Designing an antibody Fv against a mycobacterial ferredoxin domain

A surface that mixes greasy side chains with charged ones asks a binder to cover the former without leaving the latter short of polar partners. The site studied here, on a 2Fe-2S ferredoxin-type domain-containing protein from Mycolicibacterium, posed this problem: its loops carried isoleucine, cysteines and aromatic residues beside a stretch rich in carboxylates and arginines. Binding was never measured, and every structure and outcome described here was computed.

Target sequence: MGALGRLRRLVARDDGTPPATPRIPEFTVYLDRSQRELAVAQDVSVLEAIEAAGVEAPNSCRNGICGSCETRIISGAPVHRDWYLDDEQRRSGAVMTICVSRAEPGSHLVLDL

Starting Fv: VH: QVQLVQSGAEVKKPGSSVKVSCKASGGIFGDPLTSWVRQAPGQGLEWMGWIIPISGNTNYAQKFQGRVIITADESSNTAYMELNSLKSEDTAVYYCAKLVRITSRGGRSITTNTGIIWGQGTMVTVSS VL: DIVLTQTPLSLPVSLGDQASISCRSSQSLVGSSGNTFLHWYLQKPGQSPKLLIYKVSNLFSGVPDRFSGSGSGTDFTLKISRVEAEDLGVYFCSQLSTDLRLTFGAGTKLELK

Binder residues are marked HC (heavy chain) or LC (light chain), and unmarked residues belong to the target. Numbering runs sequentially along each chain and follows no antibody scheme.

In the starting model, HC Pro32, HC Leu99 and LC Leu100 gathered around Ile65, while HC Pro32 and HC Arg101 lay against Trp83. LC Ser33, LC Asn35 and LC Phe37 met Tyr84, and LC Thr98 hydrogen-bonded to Ser60 and Cys61 while resting on Cys66. Each round tested script-chosen mutations on the baseline, the best design up to that point.

Round 1 combined HC Arg101Leu, LC Thr98Ile and LC Asp99Met, and predicted affinity was far lower. The binder could not be placed reliably, so its new contacts were unknown. The mutations removed the arginine that lay on Trp83 and the hydroxyl that bonded to Ser60, but the loss could not be assigned to any one of them.

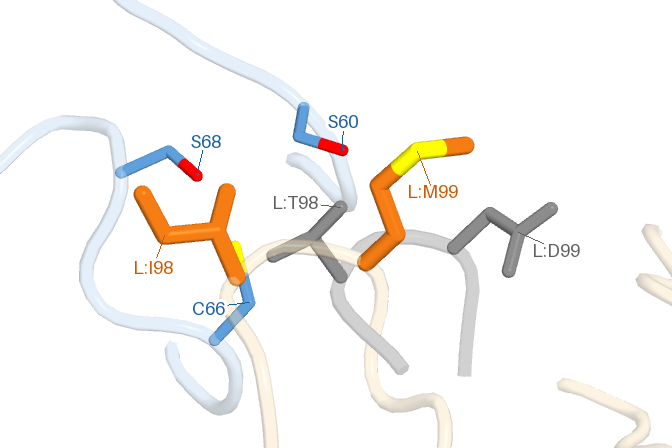
LC Thr98Ile and LC Asp99Met, with old side chains in gray, new ones in orange, and target Ser60, Cys66 and Ser68 in blue. These views use one predicted model apiece and draw its polar contacts as dashes; the description keeps to bonds found in a majority of the models.

In round 2, HC Thr111Ser and HC Thr112Asp left computed binding about the same. HC Ser111 gave up packing against Asp86, and HC Asp112 sat near the similarly charged Asp87. This part of CDR-H3 appeared tolerant, and the baseline was retained.

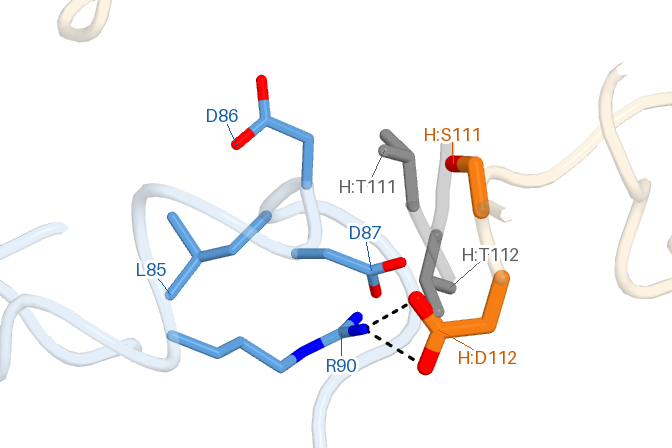
HC Thr111Ser and HC Thr112Asp beside target Leu85, Asp86, Asp87 and Arg90.

Round 3 paired HC Thr112Leu with HC Thr114Ser, and predicted affinity hardly moved. Neither new residue made a lasting contact with the target. Elsewhere, contacts with Ile65, Cys66 and Ser60 lapsed without evident cost, and the pair was set aside.

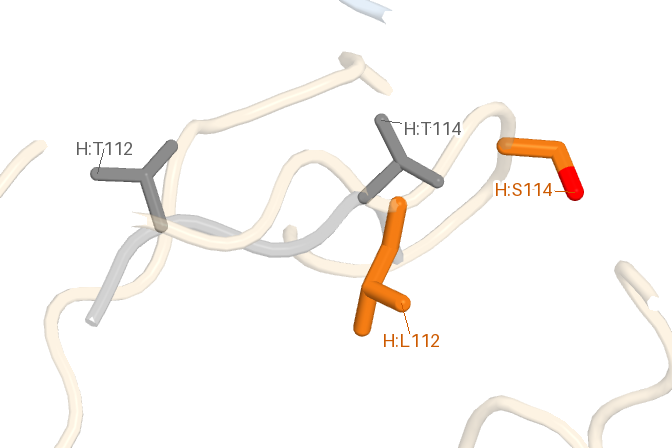
HC Thr112Leu and HC Thr114Ser, with the old binder overlaid on the new pose and no target residue near enough to draw.

HC Phe29Met, LC Ser33Arg and LC Thr98His followed in round 4, with no appreciable change in computed binding. LC Arg33 left Tyr84 to bond with the backbone of Ser68 and Glu70. LC His98 lost the side-chain bond to Ser60 but kept the main-chain bonds, and HC Met29 only grazed Trp83, as the phenylalanine had. Gains and losses may have cancelled, and the baseline stood.

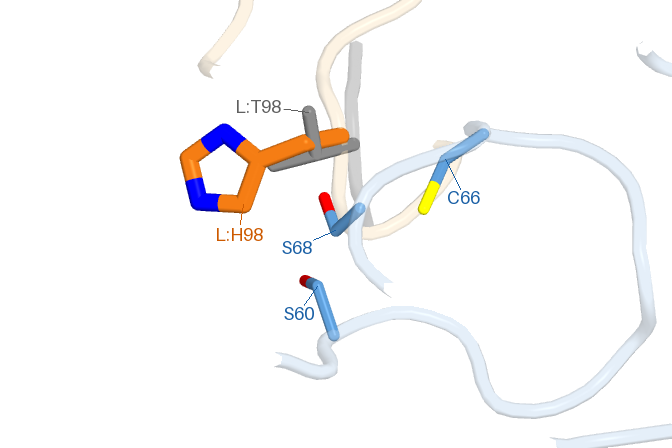
LC Thr98His with target Ser60, Cys66 and Ser68.

Round 5 tried LC Thr98His with HC Ile110Lys, and predicted affinity again stayed level. The histidine retained only its backbone bond to Ser60. The lysine formed no salt bridge with Asp87, and the backbone bond from its position to that residue disappeared. Neither mutation was kept.

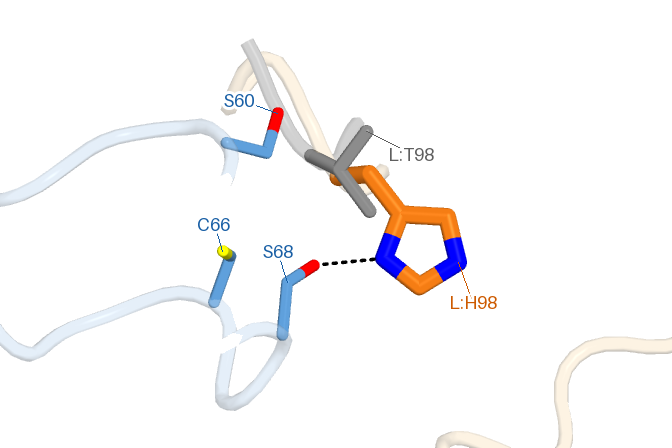
LC Thr98His beside target Ser60, Cys66 and Ser68.

With HC Asn113Asp alone in round 6, computed binding went up. Neither the amide nor the carboxylate touched the target consistently, so direct contacts did not explain the gain. However, HC Leu99 now reached Trp83 and LC Ser33 bonded to Glu70, suggesting an indirect effect on how the loops settled. This design became the baseline.

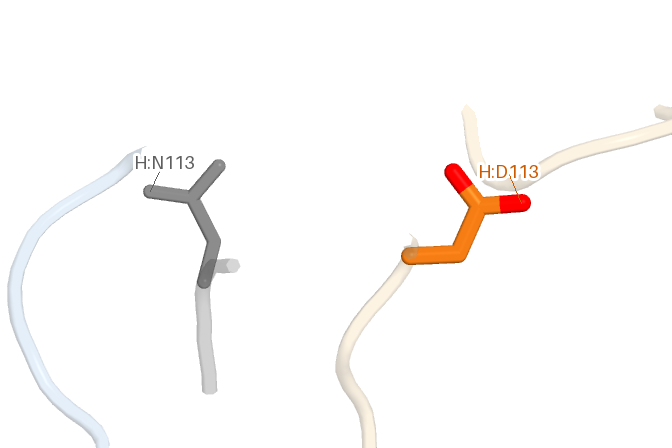
HC Asn113Asp, with the old binder overlaid on the new pose and no target residue within drawing range.

Round 7 introduced HC Leu99Pro, LC Ser32Arg and LC Ser33His, giving much lower predicted affinity. The binder shifted on the target, and the proline only brushed Trp83 where leucine had packed against both it and Ile65. LC Arg32 reached Pro58, while LC His33 stayed with Glu70 but lost the bond to Tyr84. Lost hydrophobic packing was a plausible cause, although the mutations were not separated. All were discarded.

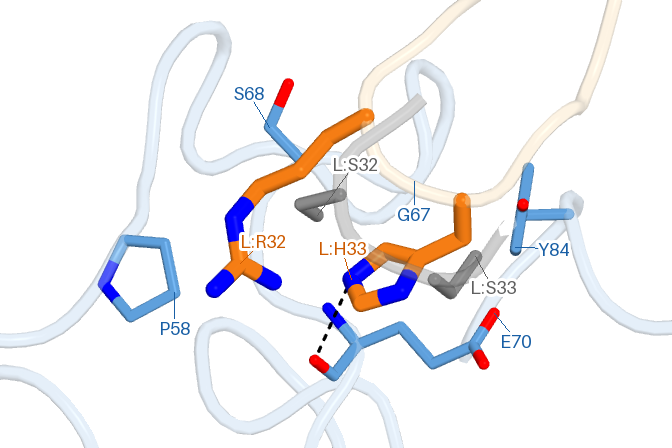
LC Ser32Arg and LC Ser33His among target Pro58, Gly67, Ser68, Glu70 and Tyr84.

In round 8, the single mutation LC Asn35Asp brought computed binding down. The asparagine had rested against Tyr84, whereas the aspartate lost that contact and lay near Asp86. The bond from LC Ser33 to Glu70 also vanished. Because asparagine and aspartate are nearly the same size, charge repulsion was the likeliest explanation, and the asparagine was retained.

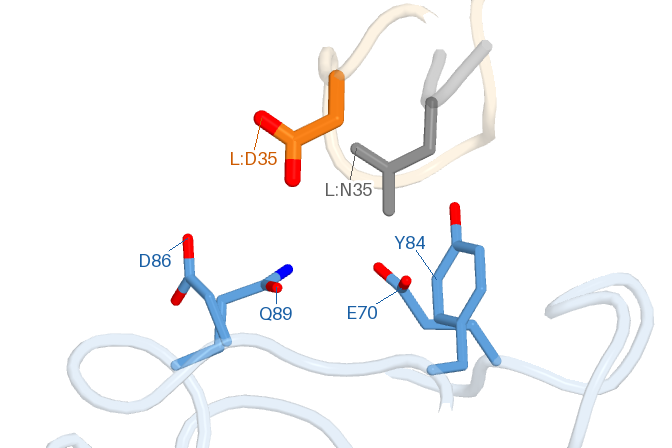
LC Asn35Asp with target Glu70, Tyr84, Asp86 and Gln89.

Round 9 tested HC Gly30Asp and HC Ile110Asn, and predicted affinity was higher. HC Asp30 supplied a side chain to lie against Trp83, which glycine had scarcely reached, while HC Asn110 remained at the fringe of Asp87. LC Ser32 gained contacts with Glu70 and Tyr84, and LC Ser33 gained a backbone bond to Glu70, although HC Pro32 left Ile65. Better coverage of Trp83 may have contributed, but neither mutation was tested alone. Both entered the baseline.

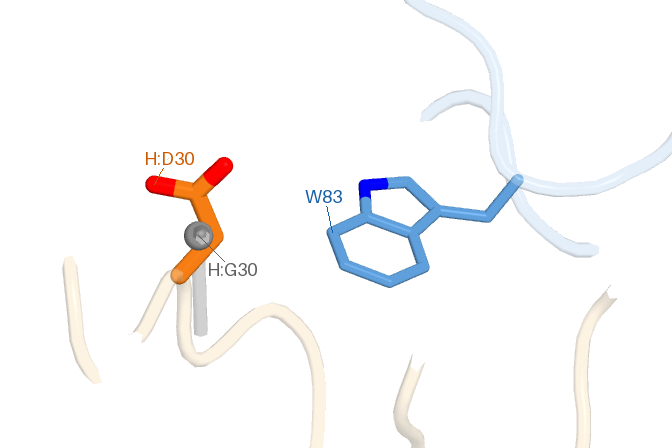
HC Gly30Asp next to target Trp83.

HC Ser109Arg and HC Thr112Leu, in round 10, made little difference to computed binding. The arginine packed against Arg91 despite their shared charge, and the leucine forfeited the threonine's hydrogen bonds to Asp87. The baseline was unchanged.

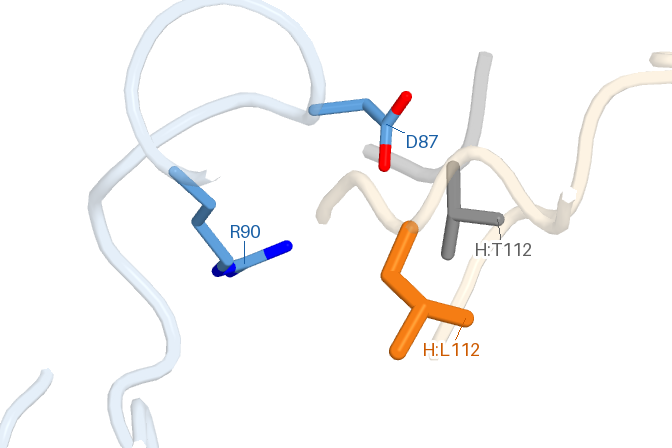
HC Thr112Leu near target Asp87 and Arg90.

In round 11, HC Ser109Arg was joined by HC Thr114Ser and LC Phe37Trp, and computed binding rose. The tryptophan preserved the packing against Tyr84, extended it to Ile65 and hydrogen-bonded to the Ile65 backbone, as an indole NH can and a phenyl ring cannot. HC Arg109 had no persistent partner, and HC Ser114 reproduced the threonine's contacts with Trp83. Elsewhere, HC Leu33 reached Ile65 and HC Thr112 gained a bond to Arg90. The contacts pointed to the tryptophan without proving it responsible, and all three mutations were carried forward.

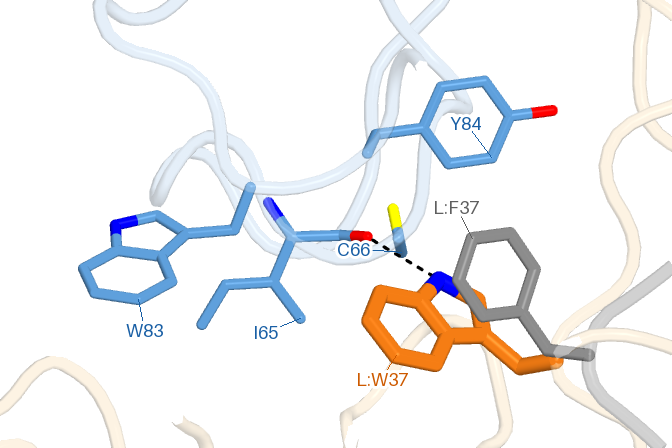
LC Phe37Trp among target Ile65, Cys66, Trp83 and Tyr84.

Round 12 isolated HC Thr112Leu, and predicted affinity was essentially unchanged. Of the threonine's bonds to Asp87 and Arg90, only a backbone bond to Arg90 survived. As in round 10, these polar contacts seemed to add little, perhaps because water competed for them. The threonine stayed in the baseline.

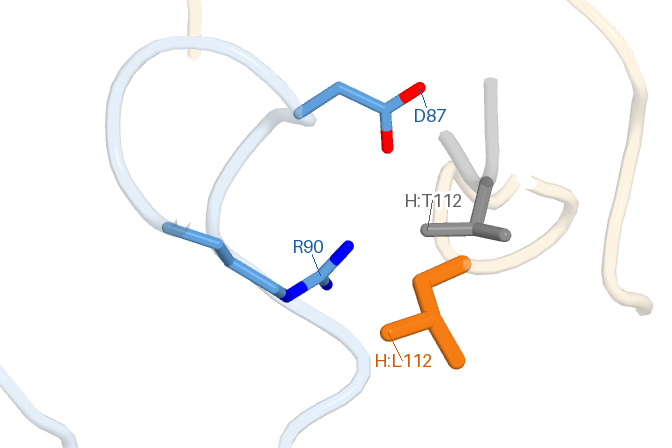
HC Thr112Leu with target Asp87 and Arg90.

HC Leu33Tyr and HC Ser104Arg made up round 13 and gave higher predicted affinity. The tyrosine maintained the packing against Ile65, and the arginine formed a salt bridge with Asp86 where serine had found no regular partner. HC Thr111 also settled against Asp86, while HC Thr112 released Arg90. Either charge pairing or the larger ring could have accounted for the gain, and both mutations were adopted.

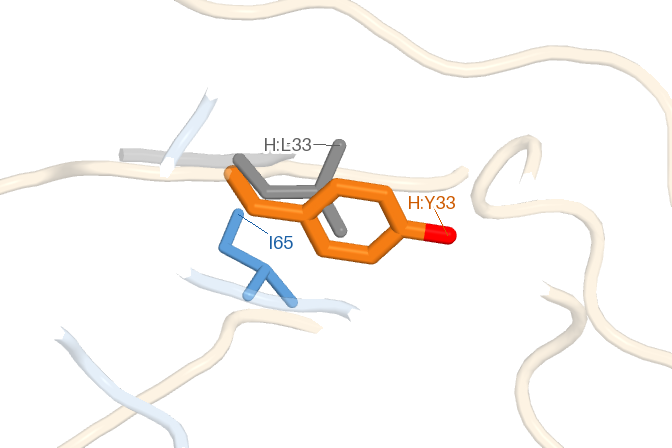
HC Leu33Tyr beside target Ile65.

Round 14 combined HC Leu99Arg, LC Gly31Thr and LC Thr98Pro, and computed binding went down sharply. No dependable model of the complex emerged. Arginine put a charge where leucine had touched Ile65 and Trp83, and proline removed the hydroxyl and backbone NH from the residue that had bonded to Ser60 and Cys61. Either might have done the damage, as might added bulk near Tyr84 from LC Thr31. None was kept.

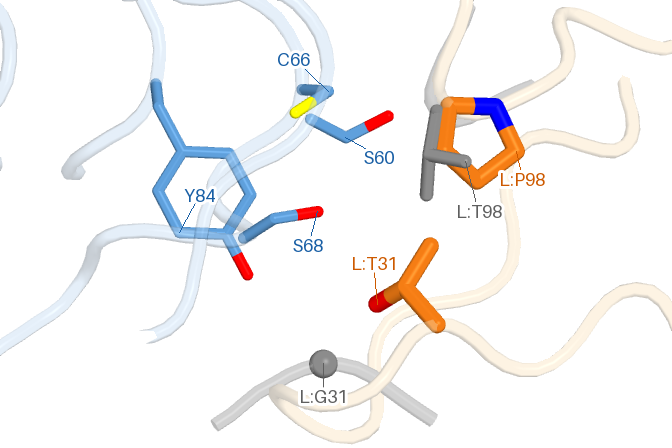
LC Thr98Pro and LC Gly31Thr with target Ser60, Cys66, Ser68 and Tyr84.

The best design was therefore that of round 13, which had a confidently modelled interface and far higher predicted affinity than the start. It carried HC Gly30Asp, HC Leu33Tyr, HC Ser104Arg, HC Ser109Arg, HC Ile110Asn, HC Asn113Asp, HC Thr114Ser and LC Phe37Trp.

Final Fv: VH: QVQLVQSGAEVKKPGSSVKVSCKASGGIFDDPYTSWVRQAPGQGLEWMGWIIPISGNTNYAQKFQGRVIITADESSNTAYMELNSLKSEDTAVYYCAKLVRITRRGGRRNTTDSGIIWGQGTMVTVSS VL: DIVLTQTPLSLPVSLGDQASISCRSSQSLVGSSGNTWLHWYLQKPGQSPKLLIYKVSNLFSGVPDRFSGSGSGTDFTLKISRVEAEDLGVYFCSQLSTDLRLTFGAGTKLELK

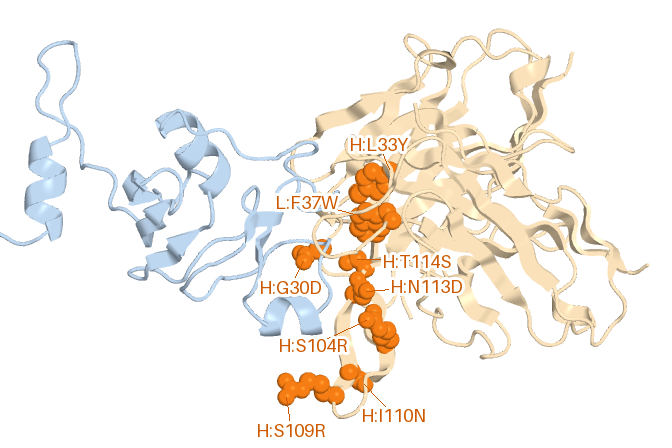
The final complex, with the target in pale blue, the binder in pale orange and side chains that differ from the start as orange spheres.

Overall, the predictions favored a binder that covered Ile65, Trp83 and Tyr84. Aliphatic residues at HC 32, HC 99 and LC 100 and aromatic ones at HC 33 and LC 37 supplied much of that cover, with HC Asp30, HC Arg101 and HC Ser114 also lining Trp83. Around this core, the preferred design placed small hydroxyl side chains at LC 33 for Glu70 and LC 98 for Ser60, a neutral amide at LC 35, and an arginine at HC 104 for Asp86. Aspartate was favored at HC 113 for reasons the contacts left open, whereas HC 112 tolerated varied side chains. The clearest thing to avoid was a negative charge at LC 35. Proline or arginine at HC 99 and isoleucine or proline at LC 98 also looked risky, although their large predicted losses came only in combination with other mutations.